Student: The target is a cupin type-2 domain-containing protein, possibly just one domain of it: MKKLIAAASLVILSTAIARAQTIEITPNASAPSALGDAKLFSGHVVVASLFPANEFTHGTGGHVTFAPGARTAWHTHPAGQMLIVTSGKGWVQQEGGEKREINSGDVVWIPVGVNHWHGATNKTGMGHIAISYMKEGKNVEWGKLVTDEEFVGQVPPRD

The starting design is a 64-residue minibinder: LLEGYSKEIFQQPNFAHVALMVAYGEGVKYDPKTKIFKFKDENGKEVELPFSEVYDYLEEREKR

Computed backbone of the complex, before any changes:
């Protein structure tokens, strides 16, 4: 005796949650921030969250502010990182390269998988926007802290 | 402390935060709802300071 299994039509009652399709403004001074994690930063650092990744941008935005002498650990980005220096003077260095000065208004592209660090100089604080692009739910891989010896290394004159 | 910075950059609370931490340590707290810093000064006294006033506050400190 053959039994027919009735196929139940599943009508998914989708509540169309209307996402706000309007311009979003986060006013100055209202963005959440945190101190730089001492496992990931040396010196005094503040990290402000500007925007999360979304389905259209695939990148996070932060504004990172470094006191003089403060810097990131060595790290890589699986999909690269854009820095836009907003204030002060800083340094960036890729593994195996020279330490290079970055100044307010500079745009810095960190290629995929390049091990590097960045921060302020030893004398002047620095602020930058960081856009860190997403790959498979990740935008960064952290390495070791930058030692004081690595940090104070020679800087070529800037043209 | 203020060398090489314009007053306008201190309209960014994150930069004001870092500058206060250089002067007073990492006990400096910022509340983004009130836009006020709370910290202890060099004498251990509690200070409440709007972020927009940090530049002038530190400028006066350097004159002392």
């Amino acid at each position: 005796m053959k039994k027919l299994i009735a196929a139940a039509s599943l009508v998914i009652l989708s509540t169309a949650i209307a996402r706000a399709q309007t311009i979003e403004i986060t006013p100055n001074a209202s963005a959440p921030s945190a101190l730089g994690d001492a496992k990931l930063f040396s010196g005094h650092v503040v990290v402000a969250s500007l925007f999360p990744a979304n389905e259209f941008t695939h990148g996070t935005g932060g504004h990172v502010t470094f006191a003089p002498g403060a810097r990131t650990a060595w790290h890589t980005h699986p999909a690269g990182q854009m820095l836009i220096v907003t204030s002060g003077k800083g340094w960036v260095q890729q593994e195996g390269g020279e330490k290079r000065e970055i100044n307010s208004g500079d745009v810095v592209w960190i290629p995929v998988g390049v091990n590097h660090w960045h921060g302020a100089t030893n004398k002047t604080g620095m602020g930058h926007i960081a856009i860190s692009y997403m790959k498979e739910g990740k935008n960064v891989e952290w390495g070791k802290l930058v030692t004081d010896e690595e940090f104070v290394g020679q800087v070529p004159p800037r043209d | 402390l203020l060398e090489g910075y314009s007053k306008e950059i201190f309209q960014q609370p994150n930069f004001a935060h870092v500058a206060l931490m250089v002067a007073y340590g990492e006990g400096v707290k910022y509340d983004p709802k009130t836009k006020i810093f709370k910290f202890k000064d060099e004498n251990g006294k509690e200070v409440e300071l709007p972020f927009s006033e940090v530049y002038d506050y530190l400028e006066e400190r350097e004159k002392r």

Where does it sit?

Tutor: On target strands carrying Leu35, Val46, Thr65 and Ser87, and loops carrying His44, Ala67 and Gly125. Every structure and effect on binding here is computed rather than measured.

Student: Each round mutates the best binder so far, the reference. What about p.Met21Leu, in helix 2?

Tutor: Methionine rests against target Leu35 and His44. Predicted binding is about unchanged, so the reference stays. Leucine keeps both contacts, although binder Glu26 loses its hold on target His44.

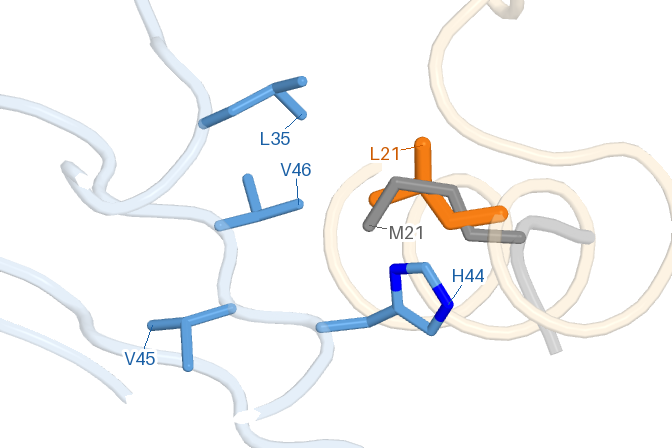
Binder p.Met21Leu near target Leu35 and His44, with the old side chain gray, the new one orange and target residues blue. In every panel, a dashed line is a polar contact in that particular model; the text counts only contacts that most of the models share.

Student: And p.Tyr5Val, in the opening loop?

Tutor: Tyrosine lies against target Thr124 and Gly125, hydrogen-bonding to the latter's backbone. The mutation is predicted to weaken binding. No reliable pose emerges; perhaps a short, beta-branched side chain suits this loop poorly.

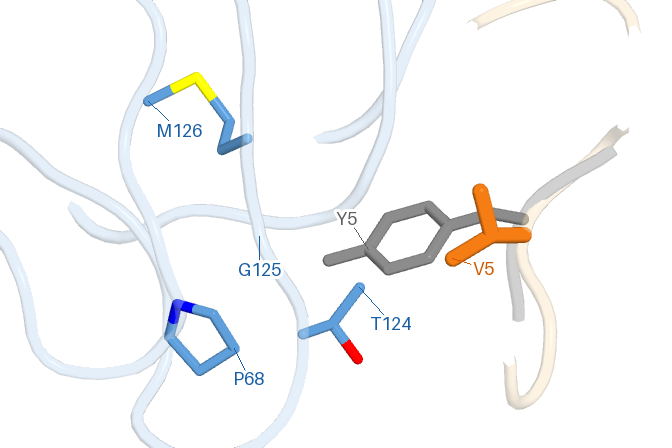
Binder p.Tyr5Val, laid onto the earlier pose, near target Thr124 and Gly125.

Student: What does p.Tyr5Gln do to those same contacts?

Tutor: It scores level with the reference and is set aside. Glutamine only grazes target Gly88, Thr124 and Gly125, suggesting that the ring is dispensable here.

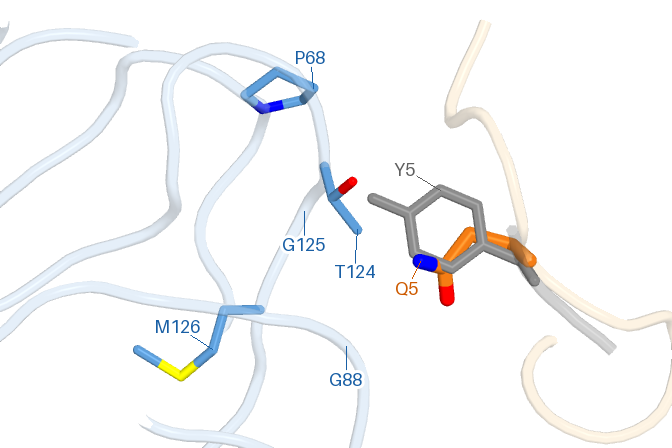
Binder p.Tyr5Gln near target Gly88, Thr124 and Gly125.

Student: How about p.Ile9Met/p.Met21Leu?

Tutor: Binder Ile9, in helix 1, touches target Ser87, while Met21 meets target Leu35 and His44. The pair is predicted to strengthen binding and becomes the reference. Leucine retains those two partners, and the new methionine brushes target Gly88, Thr124 and Gly125. Binder Gly4 gains a backbone-to-backbone hydrogen bond with target Gly125, which binder Phe15 now also touches, and binder Tyr5 shifts to target Pro68. Since p.Met21Leu alone is neutral, flexible Met9 may let the loop settle differently, possibly with leucine's help.

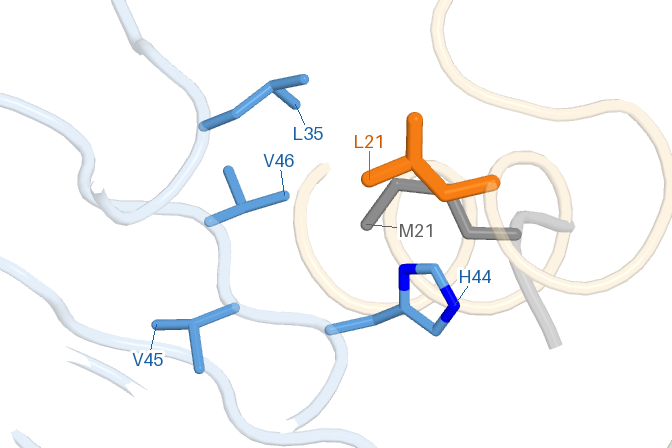
The binder's p.Met21Leu, one mutation of the pair, near target Leu35 and His44.

Student: What happens with p.Asn14Asp, in helix 2?

Tutor: Asparagine contacts target Thr65. Predicted binding hardly moves, and the mutation is left out. Aspartate, similar in shape, also reaches target Val46, and binder Gln12 hydrogen-bonds to target Asn28, without evident benefit.

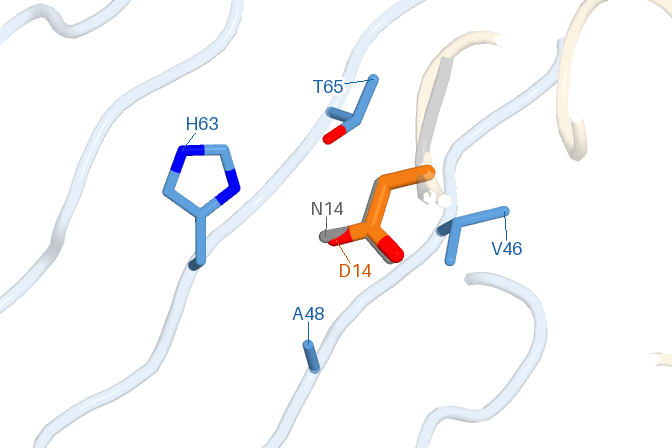
Binder p.Asn14Asp near target Val46 and Thr65.

Student: And p.Val18Leu, a turn further along?

Tutor: Valine nestles among target Val45, Val46, Thr65 and Ala67. Leucine scores below the reference. It additionally reaches target His44 and Phe66, but binder Val22 and Glu26 lose contact with target His44 and Leu35, respectively. The extra bulk probably props the helix away.

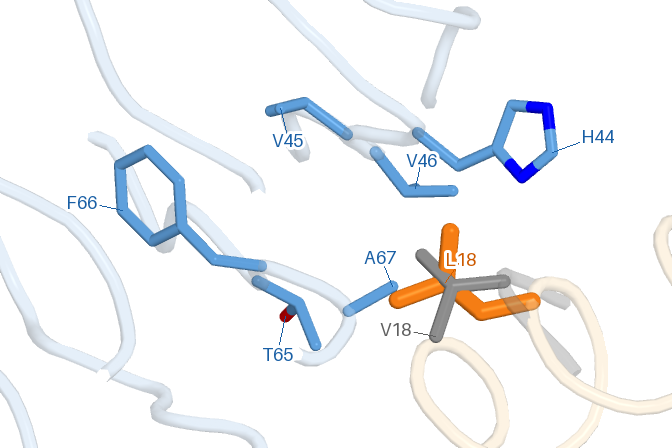
Binder p.Val18Leu among target Val45, Val46, Thr65 and Ala67.

Student: What of p.Phe10Leu, in helix 1?

Tutor: Phenylalanine has no lasting contact with the target. The variant is predicted to bind more tightly and is carried forward. Leucine has none either, but binder Met9 settles against target Gly88 and Gly125, and binder Gln12 hydrogen-bonds to target Ser87. The effect seems indirect, perhaps through repacking of helix 1.

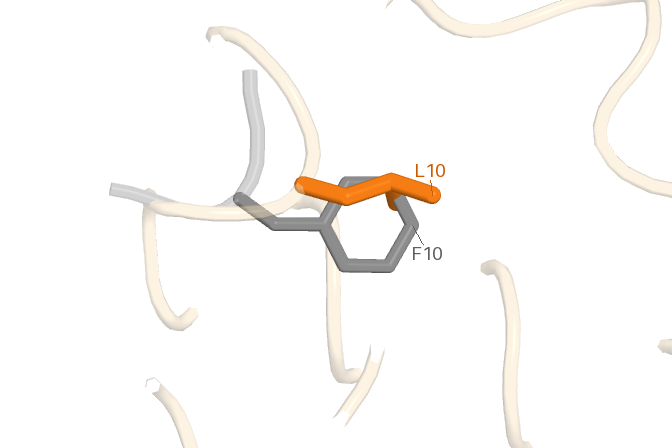
Binder p.Phe10Leu, with no target residue near enough to draw.

Student: Back in the loop, how does p.Tyr5Trp fare?

Tutor: Tyrosine now leans on target Pro68. Tryptophan is predicted to weaken binding. It touches target Ala67 and Gly125 too, but binder Met9 loses target Gly88, and binder Val18 loses target Val45. The larger ring may unsettle neighboring packing.

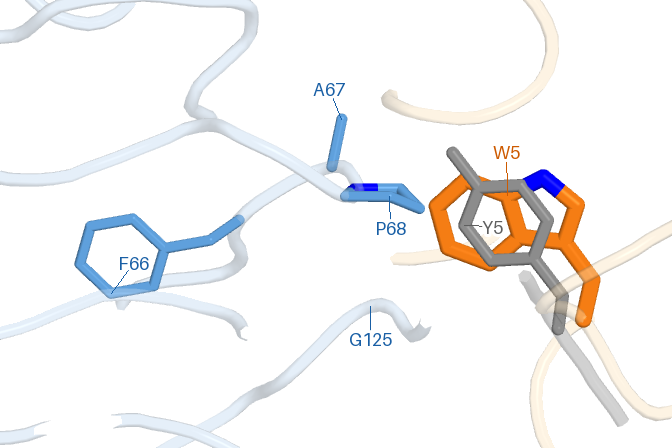
Binder p.Tyr5Trp near target Ala67, Pro68 and Gly125.

Student: And p.Asn14Asp on the present reference?

Tutor: Here asparagine touches both target Val46 and Thr65. Aspartate scores above it, giving a new reference. It keeps both partners, while binder Tyr30, Pro32 and Lys35 let go of the target loop at Ala29 and Ser30. These contacts don't explain the gain, but a mutation's effect can evidently depend on its background.

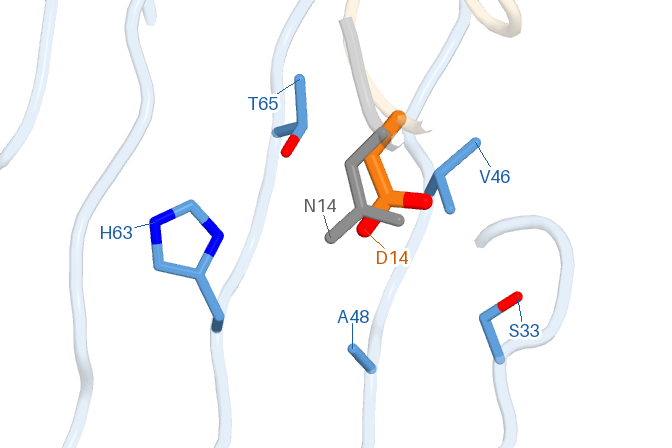
Binder p.Asn14Asp near target Ser33, Val46, His63 and Thr65.

Student: What does p.Val18Glu do?

Tutor: Valine still sits among target Val45, Val46, Thr65 and Ala67. The variant is predicted to bind far more weakly. It cannot be placed with confidence, plausibly because burying a charge in this largely nonpolar patch is costly.

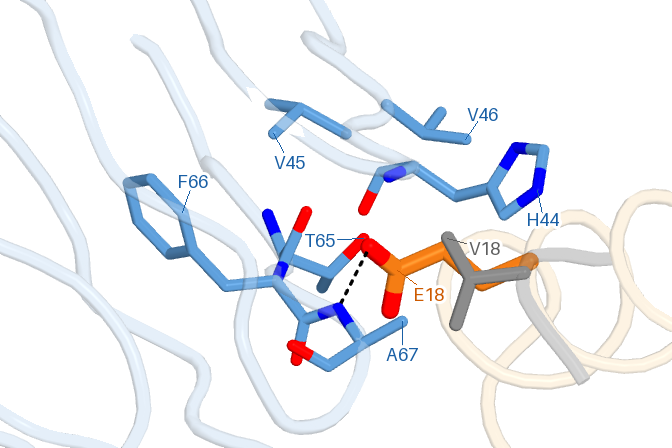
Binder p.Val18Glu with target Val45, Val46, Thr65 and Ala67.

Student: How about p.Gly4Ile?

Tutor: Glycine makes the backbone hydrogen bond to target Gly125. Isoleucine scores below the reference. It meets target Pro68 instead, the pose shifts, and binder Gln12 loses its bond to target Ser87. There may be no room for a side chain in the earlier arrangement.

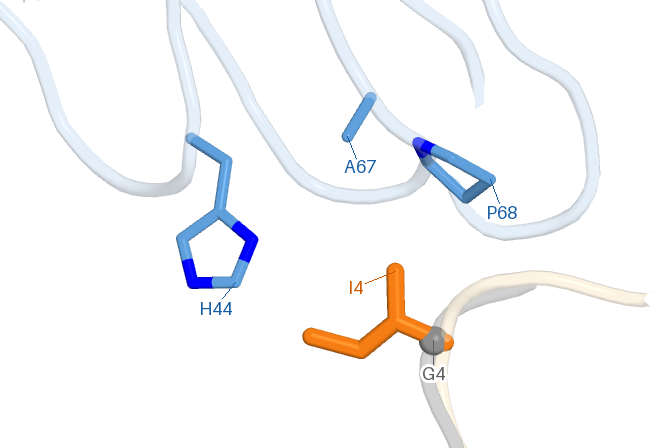
Binder p.Gly4Ile near target Ala67 and Pro68, with the old binder laid onto the new pose.

Student: And the charge reversal p.Asp14Lys?

Tutor: Aspartate lies against target Val46 and Thr65. Lysine is predicted to weaken binding. Yet it adds contact with target Ala48 and a hydrogen bond to target Asn28, and the contacts at target Ala29 and Ser30 return. One possible reason lies within the binder: near a helix's start, negative charge is generally more stabilizing than positive.

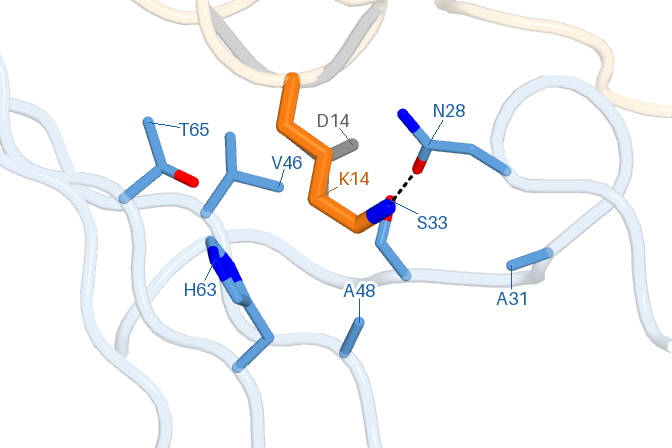
Binder p.Asp14Lys near target Asn28, Val46, Ala48 and Thr65.

Student: What about p.Leu21Phe?

Tutor: Leucine touches target Leu35 and His44. Phenylalanine scores far below the reference. It has the same partners, and binder Asp14 loses target Thr65, which hardly explains so large a drop. The rigid ring may fit poorly where leucine and methionine can adapt.

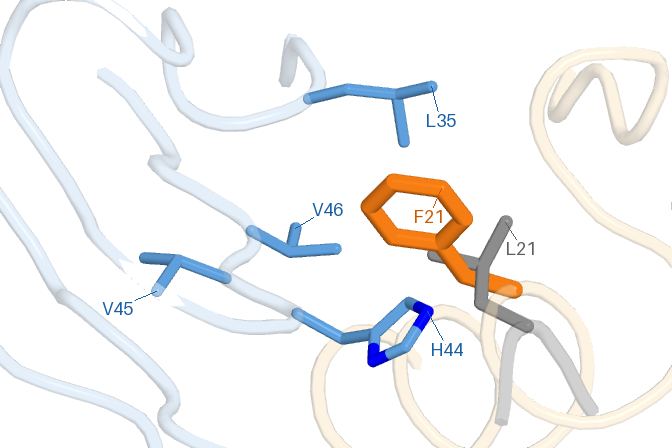
Binder p.Leu21Phe near target Leu35 and His44.

Student: And p.Gly4Ala, at the glycine bonded to target Gly125?

Tutor: It is predicted to bind far more weakly. Alanine keeps that bond and touches target Pro68, so the contacts reveal no loss. With isoleucine also scoring lower, the loop may need glycine's small size or backbone freedom, though why alanine costs more is unclear.

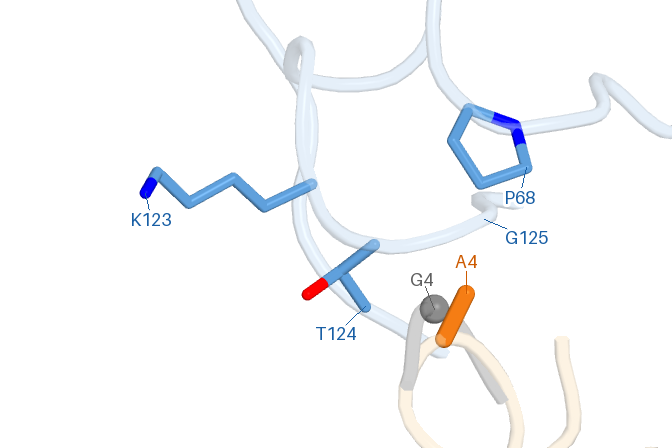
Binder p.Gly4Ala near target Pro68 and Gly125.

Student: How does p.Phe15His/p.Glu26Leu fare?

Tutor: Binder Phe15 spans target Thr65, Ser87, Gly125, Met126 and Gly127, while binder Glu26, in a loop, skims target Leu35. The pair scores below the reference. Histidine loses both glycines and hydrogen-bonds to target Ser87, which binder Gln12 releases; leucine only brushes target Leu35 and His44. Losing the broad nonpolar ring is a plausible cause, but neither mutation is tested alone.

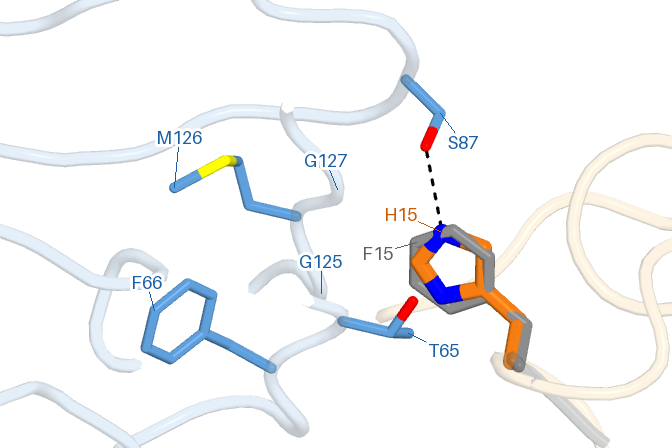
Binder p.Phe15His near target Thr65, Ser87 and Met126.

Student: What happens with p.Val22Gln, in helix 2?

Tutor: Valine contacts target His44. Glutamine is predicted to strengthen binding and joins the reference. It keeps that contact, and binder Val18 now reaches the same histidine. Glutamine favors helices more than valine does and may better suit this polar neighbor.

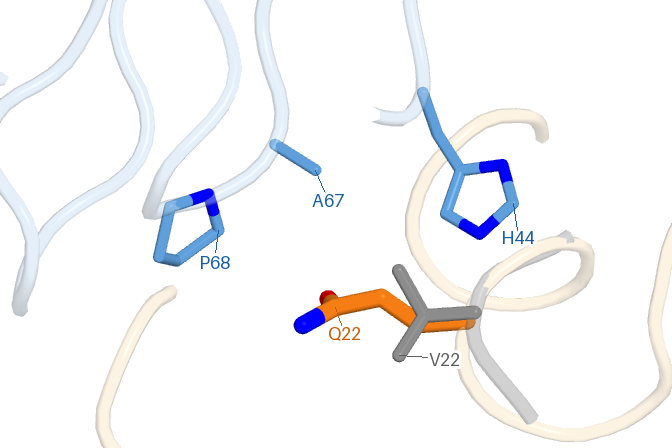
Binder p.Val22Gln near target His44, Ala67 and Pro68.

Student: And p.Asn43Asp?

Tutor: This binder loop residue makes no persistent target contact. Predicted binding is essentially the same, so asparagine stays. Aspartate doesn't engage the target either, which probably explains the tie.

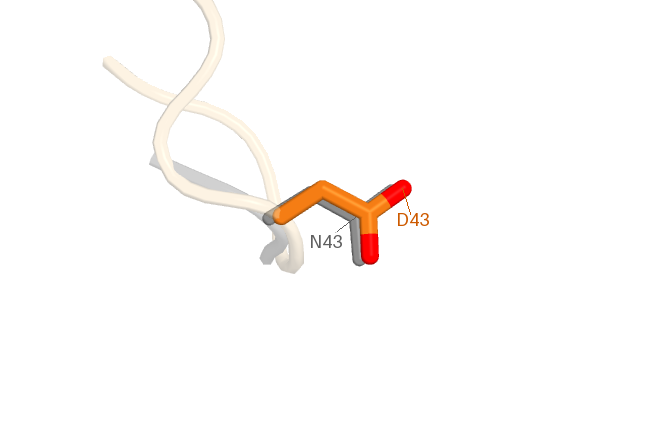
Binder p.Asn43Asp, with no target residue near enough to draw.

Student: Which design is best overall?

Tutor: The one carrying p.Ile9Met/p.Phe10Leu/p.Asn14Asp/p.Met21Leu/p.Val22Gln, which scores far above the start and has a confidently modelled interface: LLEGYSKEMLQQPDFAHVALLQAYGEGVKYDPKTKIFKFKDENGKEVELPFSEVYDYLEEREKR

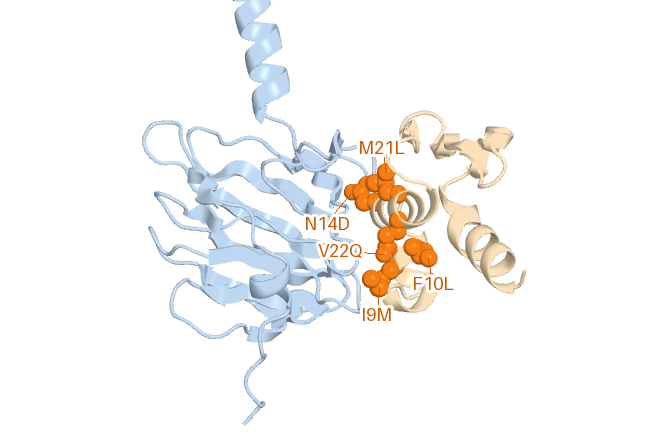
The final complex, target pale blue and binder pale orange, with side chains that differ from the start as orange spheres.

Student: So what does this target want from a binder?

Tutor: The predictions favor a closely fitted helix 2: compact, nonpolar Val18 on the target patch around Val46 and Ala67, aliphatic Leu21 and polar Gln22 beside target His44, and probably aromatic Phe15 across target Gly125 to Gly127. Binder Asp14, against target Val46 and Thr65, is preferred once Leu10 is present. Ahead of that helix, they favor Gly4 bonded to target Gly125, flexible Met9 alongside, Gln12 bonded to target Ser87, and Leu10 as indirect support.

They disfavor extra bulk or negative charge at binder position 18, phenylalanine at 21, lysine at 14, valine or tryptophan at 5, and replacing Gly4. Several lower-scoring variants touch more of the target, so fit appears to matter more than reach.